Substitutions in a minibinder against an alpha-D-phosphohexomutase domain protein

The target was an alpha-D-phosphohexomutase alpha/beta/alpha domain-containing protein from Bacteroidota.

Target sequence: MNKIKFGTDGWRAIIGDDYTVENVARVTVAVAKFLHERYENPSVVIGHDCRFAGKLFADTAAKVFALNNIKVMLAHSFVTTPMVSLAVVQRNASLGVVITASHNPPSYNGYKLKGEFGGPLLPNDVEIVENLIPDKCDLDFKSVKIEDFIFKNILK

Starting binder sequence: GFEEMEKFLREQGKDEKFIKIMLKVAKEIVKKNPKKGSEKMIEMIEEKLKNEEDYEEMVDYAAVLLYKFLN

Folding the sequences together gives this model.
């Protein structure tokens, strides 16, 4: 049983252990369901920092969001957490996703959520997302092309 | 303005210490007048808050609030 829990600073796990492409996809399905319950035309800003495999995991999230009919705005280059927070506001996005683990050891990566106001998604909403995480992601997302979602400059 | 920023932070449940630091930093950044919503603005915020215990959260809020409430 691979139960995923968010803390106040997002979901964090060891790359290749609990932090896998499958588990990123599972979390992303939950976030997509959360967004559809709240927004008629949901959209998301996605970025990652320089941690190992950040692009792989950010691309995975983008592909799963796209298959769930979420508008995706994917940063071209490395971004910091506050750059994503600000981009959410500038782009009027429903939510932001940052693939990062801040000050954790290099073996970790993570999945941080930013609400529509740009700051951290509030604890009650994080709990809703956590409770929506399916046991498995059955979507065939690997063939999804992401080039059309990439923004050269995620900040305006 | 600053009053709206303070009200928002109180509604978010932030304590007086957090709010005081945020208002101080916001006022200092406004005096330097960086391009709103720029990477330069974020860098200035990060430098001002680099030694704070709640660094990541404070930077996150400051970037958004300076953009939304302080022109």
């Amino acid at each position: 049983m691979n139960k995923i829990k968010f803390g106040t600073d997002g979901w964090r796990a060891i790359i290749g252990d609990d932090y896998t492409v499958e588990n990123v996809a599972r979390v992303t399905v939950a976030v997509a369901k959360f967004l559809h319950e709240r927004y008629e035309n949901p959209s998301v800003v996605i970025g990652h920092d320089c941690r190992f495999a950040g692009k792989l995991f950010a691309d995975t999230a983008a592909k799963v969001f796209a298959l769930n009919n979420i508008k995706v705005m994917l940063a071209h280059s490395f971004v910091t957490t506050p750059m994503v927070s600000l981009a959410v506001v500038q782009r009027n996005a429903s939510l932001g996703v940052v693939i990062t683990a801040s000050h954790n050891p290099p073996s970790y990566n993570g999945y941080k959520l930013k609400g529509e106001f740009g700051g951290p998604l509030l604890p009650n909403d994080v709990e809703i997302v956590e409770n929506l995480i399916p046991d498995k992601c059955d979507l065939d997302f690997k063939s999804v092309k992401i080039e059309d979602f990439i923004f050269k400059n995620i900040l305006k | 303005g600053f009053e709206e920023m303070e009200k928002f932070l109180r509604e978010q449940g932030k304590d007086e210490k957090f709010i005081k630091i945020m208002l101080k930093v916001a006022k200092e950044i406004v005096k330097k007048n960086p391009k709103k919503g720029s990477e330069k603005m974020i860098e200035m915020i990060e430098e001002k808050l680099k030694n704070e215990e709640d660094y990541e959260e404070m930077v996150d809020y400051a970037a958004v609030l300076l953009y939304k409430f302080l022109n």

All structures and outcomes described here were computed by a structure prediction model rather than measured, and real binding may differ.

1. The predicted affinity of the I42M+E56A+A63V mutant sank below that of its parent, the starting binder. In the parent, binder I42 in helix 3 rested against target P82, M83 and L86, and binder A63 in helix 4 grazed the same patch. Binder E56 formed a hydrogen bond to target S102 and a salt bridge to target K112. The mutant could not be placed reliably on the target, so lost polar bonds and crowding of the hydrophobic patch both remained possible causes.

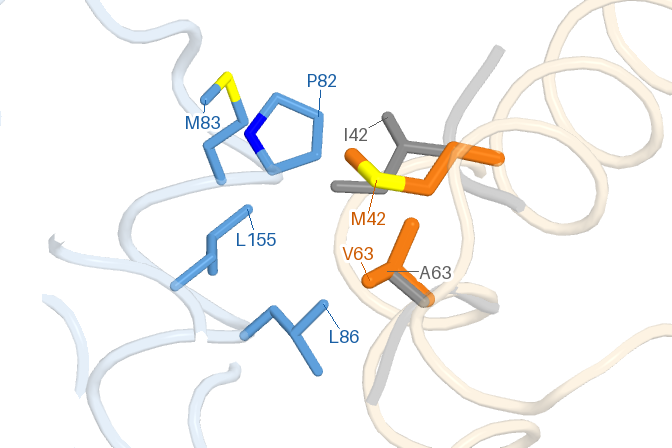
Binder substitutions I42M and A63V, with old side chains in gray, new ones in orange, and target P82, M83, L86 and L155 in blue. In every panel, a dashed line is a polar contact in that particular model; some don't hold up in repeat predictions, and the text doesn't count them.

2. When V64G was introduced into the binder, modelled binding improved greatly, and this mutant became the parent. The valine in helix 4 had pressed against target S85, V89 and G118, whereas glycine only skimmed target S85, V89 and F117. Elsewhere, binder Q12 reached target L122, binder E57 reached target P120, and binder Y61 traded target F117 for G119. Glycine usually costs a helix some stability, but removing the branched side chain may have let this helix settle more favorably against the target.

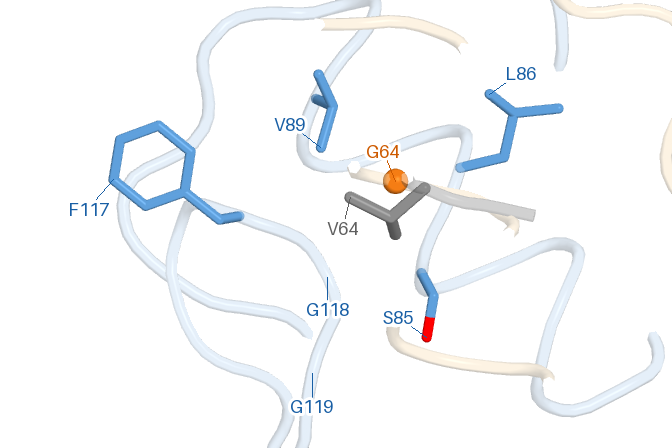
Binder substitution V64G with target S85, V89, F117 and G118.

3. As a result of Y61M+G64V+N71Q, much predicted affinity was lost. The ring of binder Y61 had lain against target G119 and P120, but methionine found no lasting partner. The restored valine again met target S85, V89 and G118, as well as F117, while binder Q12, E57 and D60 lost their packing against target L122, P120 and K114, respectively. Binder position 71 stayed off the interface. This partial reversal of mutant 2 suggested that valine propped the surfaces apart, although its effect could not be separated from that of Y61M.

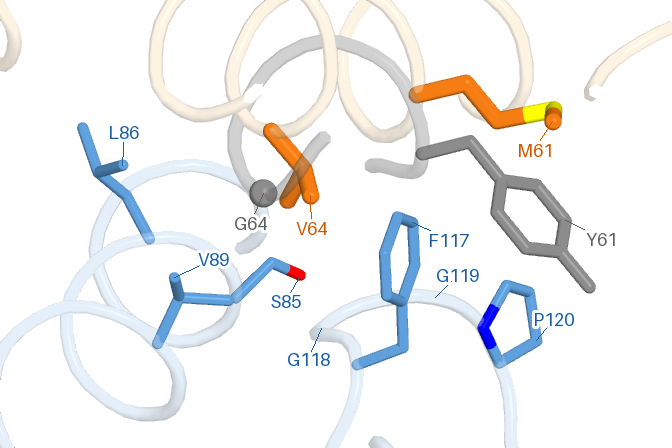
Binder substitutions G64V and Y61M with target S85, V89 and F117 through P120.

4. Swapped into the parent, Q12N+G37Y+Y61M severely impaired predicted binding. Binder N12 still touched target L122, and binder Y37 kept the backbone hydrogen bond to target Q90. Binder M61 retained target P120 but not G119, while binder E39 and E56 gained packing against target L155 and H103, respectively. These modest changes did not readily explain so large a drop. Losing either the flat aromatic ring or the flexible loop glycine may have contributed.

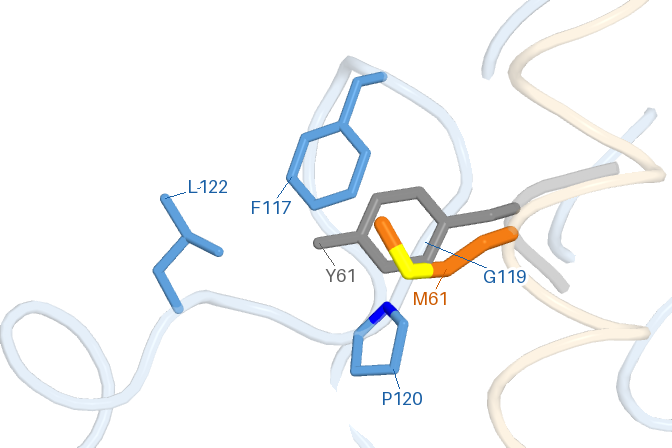
Binder substitution Y61M with target F117, G119, P120 and L122.

5. The computed affinity of the E56H+Y67S mutant fell far below the parent's. Binder Y67 in helix 4 had covered target L86, V89 and Q90, a surface that serine is too small to span. Histidine at binder position 56 removed the negative charge that had paired with target K112. Either loss could have mattered, but no dependable bound arrangement emerged to show new contacts.

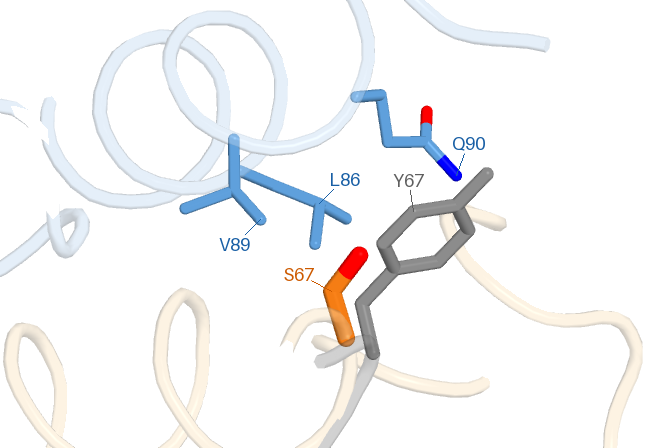
Binder substitution Y67S with target L86, V89 and Q90.

6. With K32E+D60E in the binder, binding was predicted to improve, and both substitutions were carried forward. Binder D60 in helix 4 had made a hydrogen bond to target S85 and a salt bridge to target K114. The longer glutamate gave up the hydrogen bond, kept the salt bridge and its packing against the lysine, and also reached target T81. Binder position 32 in helix 2 had no stable target contact in either form. The added reach was a plausible explanation, though the substitutions were not tested separately.

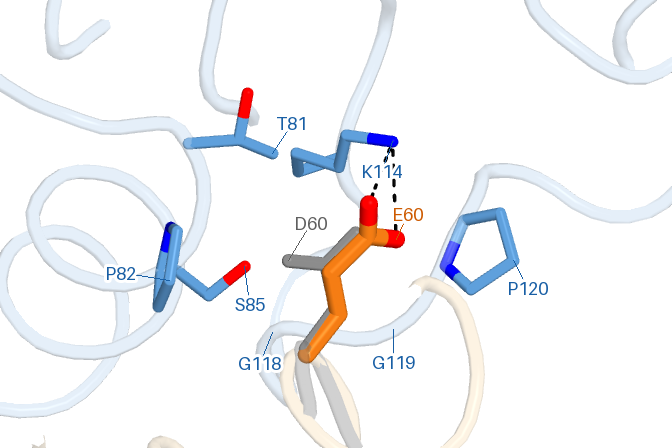
Binder substitution D60E with target T81, S85 and K114.

7. Following F18W+A62L+F69Y, expected affinity was essentially neither gained nor lost, and the parent was kept. None of these binder positions engaged the target consistently, before or after. Binder Y61 picked up target F117, while binder A63 slipped from target P82 and binder K68 from target F117. Larger side chains thus seemed tolerated at these sites, without evident benefit.

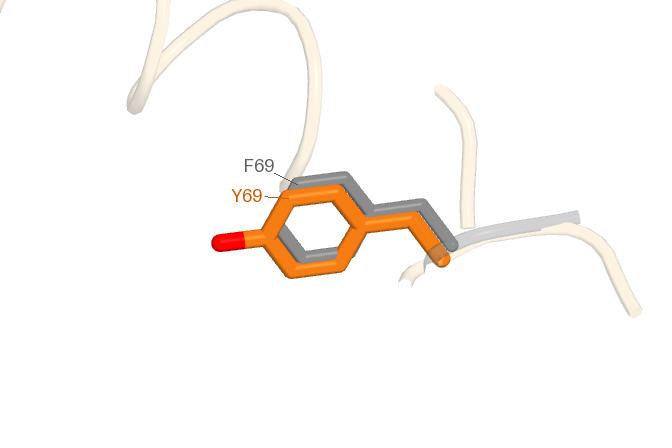
Binder substitution F69Y, with no target residue near enough to be drawn.

8. Placed in the parent, F8Y+G37D+E60T sharply weakened modelled binding. Binder Y8 lay against target F117, as the phenylalanine had. Binder T60 touched target K114, G119 and P120 but, being uncharged, could not keep the salt bridge. Binder D37 lost the backbone hydrogen bond to target Q90, and neighboring binder S38 instead bonded to target Q90 and the backbone of target K156. The new contacts apparently did not make up for the lost charge pair, the altered loop, or both.

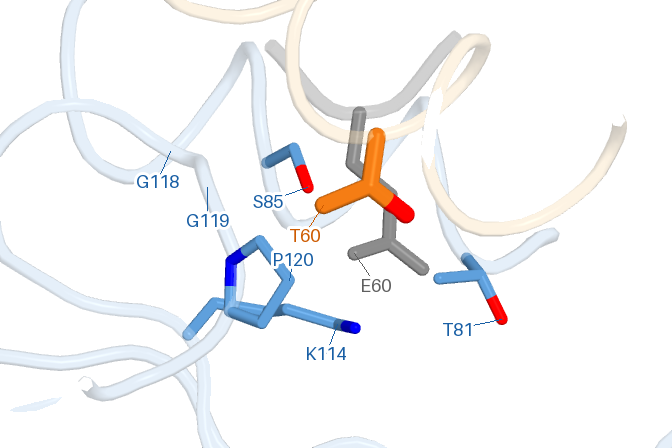
Binder substitution E60T with target T81, K114, G119 and P120.

9. The E56Y mutant's predicted affinity dropped far below the parent's. In this parent, binder E56 formed a hydrogen bond to target H103 and sat close to the like charge of target D9. Tyrosine removed that apparent repulsion, kept the hydrogen bond and added packing against the histidine, so the contacts did not explain the loss. This single substitution suggested that the site preferred glutamate to a bulky ring, perhaps because of target K112, its earlier salt-bridge partner.

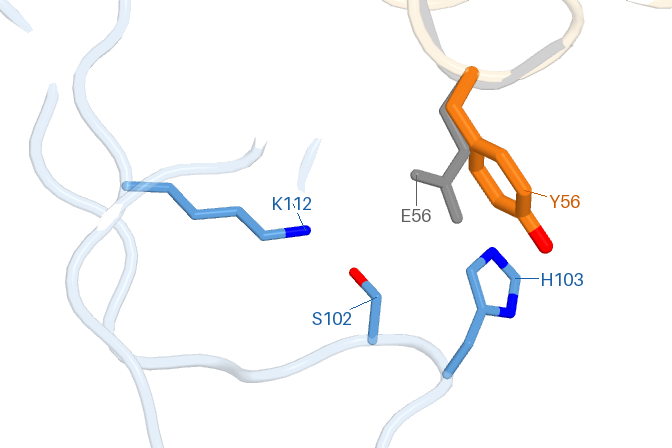
Binder substitution E56Y with target S102, H103 and K112.

10. Once E39K+E60D+Y61M was introduced, computed binding weakened. Binder position 39 only brushed target M83 and L155 with either charge. The shorter binder D60 kept the salt bridge to target K114 but no longer nestled against that lysine or target T81. Binder M61 met target F117 in place of G119 and P120, and binder K68 lost target V89 and F117. The result was consistent with a preference for glutamate at binder position 60 and tyrosine at 61, without isolating either.

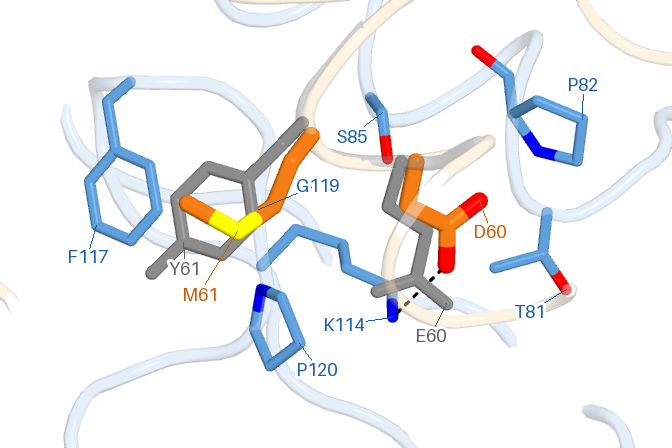
Binder substitutions E60D and Y61M with target T81, K114, F117, G119 and P120.

11. As a result of E57W+E60S+G64W, a great deal of predicted affinity was lost. In the parent, binder E57 leaned on target P120, binder E60 paired with target K114, and binder G64 lay just beside target S85, V89 and F117. The mutant's placement was too uncertain for its contacts to be read. Serine could not supply the salt bridge, and tryptophan probably crowded position 64, where even valine had been unfavorable.

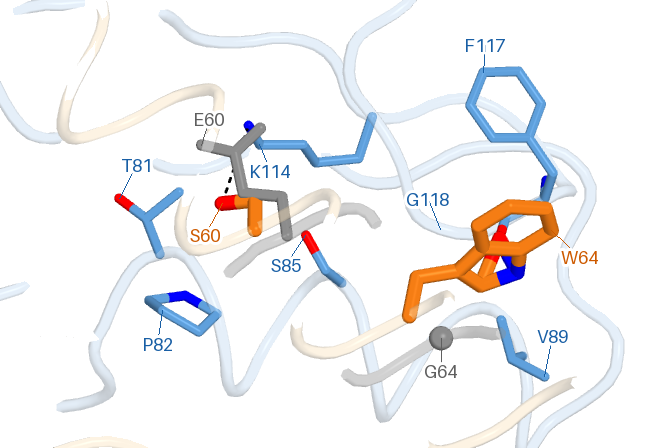
Binder substitutions E60S and G64W with target T81, S85, V89, K114 and F117.

12. Built into the parent, E39K+M41I+A63P greatly impaired expected binding. Binder M41 in helix 3 had touched target L86, which isoleucine failed to do, and binder K39 merely grazed target K156. Proline shifted the contact of binder position 63 from target P82 to L86. Binder Q12 also lost target L122, and binder G37 lost its hydrogen bond to target Q90. Because proline cannot donate a backbone hydrogen bond, it may have distorted helix 4 and contributed to these distant losses.

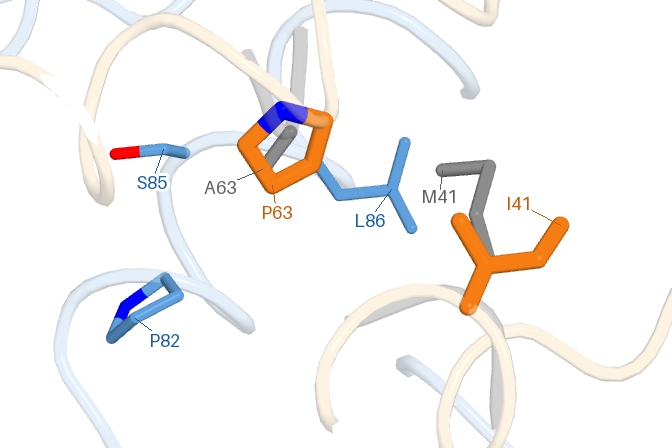
Binder substitutions A63P and M41I with target P82, S85 and L86.

13. The modelled affinity of the K35E+F69Y mutant stayed about level with that of the parent, which was retained. Neither binder position held a lasting target contact before or after. Binder E60 gained target P120 and binder Y61 gained target F117, while binder A63 lost target P82 and binder K68 lost target V89 and F117. These shifts may have roughly cancelled.

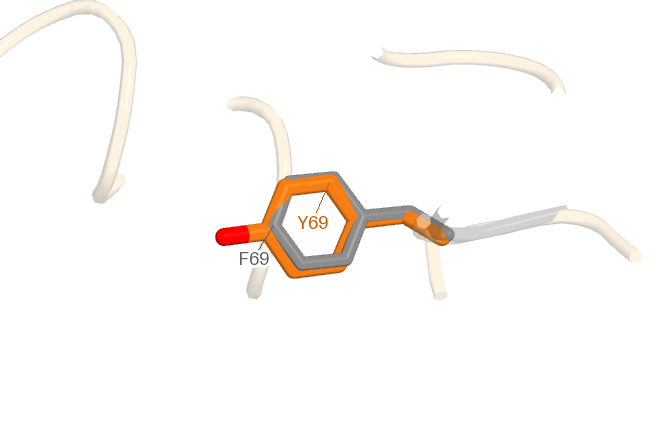
Binder substitution F69Y, with no target residue within drawing distance.

14. When G37D+E39R+L65F entered the binder, predicted binding became much weaker. Binder R39 and F65 made fuller contact with target L155 and F117, respectively, than their predecessors had. As in mutant 8, however, binder D37 lost the backbone hydrogen bond to target Q90, and binder S38 bonded to target Q90 and K156. The recurrence cast suspicion on G37D, since glycine allows loop conformations that other residues adopt poorly, but it was never tested alone.

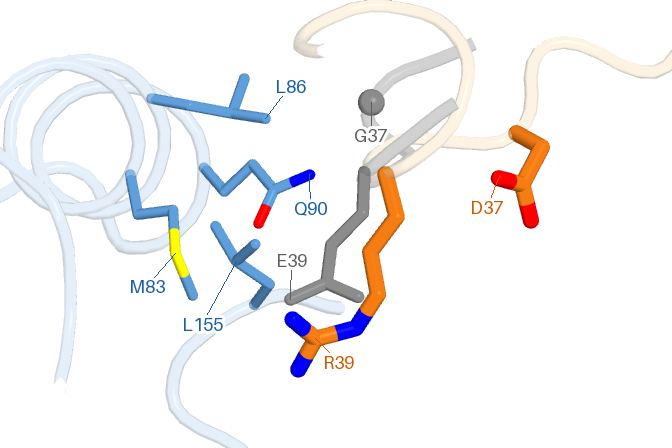
Binder substitutions E39R and G37D with target M83, L86, Q90 and L155.

15. Through K35E+K36I+N51D, predicted affinity was gained, and this mutant became the parent. All three positions lay in binder loops, and neither the old nor the new residues held on to the target. The contact gained was indirect, between binder E39 and target L155, and explained little. A changed loop shape or a more negative overall charge might have helped, although K35E had brought no gain alongside F69Y.

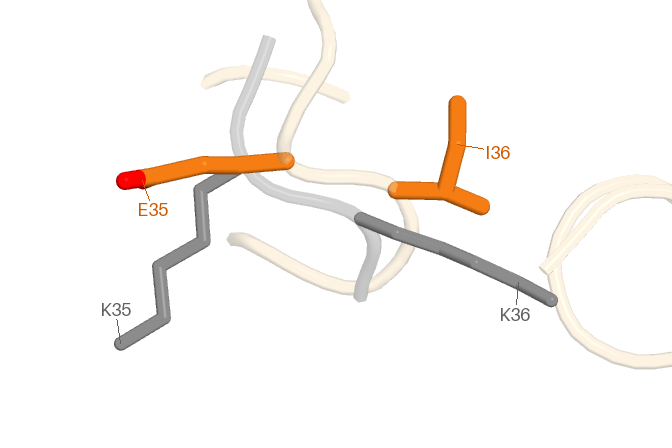
Binder substitutions K35E and K36I, with no target residue close enough to appear.

16. Swapped into the parent, Q12S+M41I reduced computed binding. Serine in binder helix 1 no longer reached target L122 as glutamine had, and isoleucine again lost the methionine's contact with target L86. Binder Y61 also lost target G119. Binder E56 moved away from target D9 and against H103, and binder E60 gained target P120, but these changes evidently did not compensate. Both new side chains were shorter, so lost reach at either site was a likely cause.

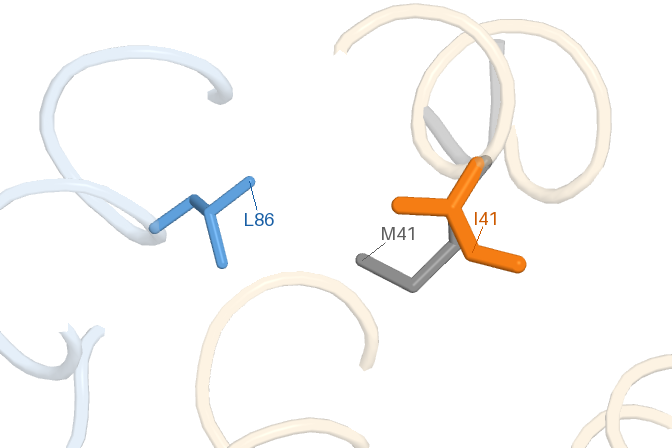
Binder substitution M41I with target L86.

The best design overall was mutant 15, which carried K32E+K35E+K36I+N51D+D60E+V64G. It was predicted to bind far better than the starting binder, with a confidently modelled interface.

Final binder sequence: GFEEMEKFLREQGKDEKFIKIMLKVAKEIVKENPEIGSEKMIEMIEEKLKDEEDYEEMVEYAAGLLYKFLN

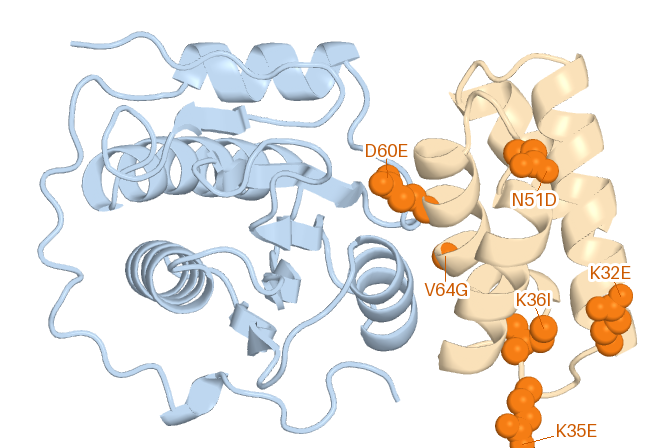
The whole final complex, with the target in pale blue, the binder in pale orange and the side chains that differ from the start as orange spheres.

The predictions favored a binder whose helix 4 carried most of the interface, with glycine at position 64 and glutamate at 56, the two preferences supported by single substitutions. Combined substitutions pointed to a long acidic side chain at binder position 60 for target K114 and T81, and to tyrosines at 61 for target G119 and P120 and at 67 for target L86, V89 and Q90. In the favored design, hydrophobic binder M41 and I42 together covered target P82, M83 and L86, binder F8 and Q12 reached target F117 and L122, and the backbone of binder G37 bonded to target Q90.

The predictions argued against bulk at binder position 64 and tyrosine at 56. Less directly, they disfavored an uncharged residue at 60, methionine at 61, proline at 63, shorter side chains at 12 and 41, and replacement of G37. Added contacts alone were a poor guide, and the largest predicted gain against this target came from removing a side chain.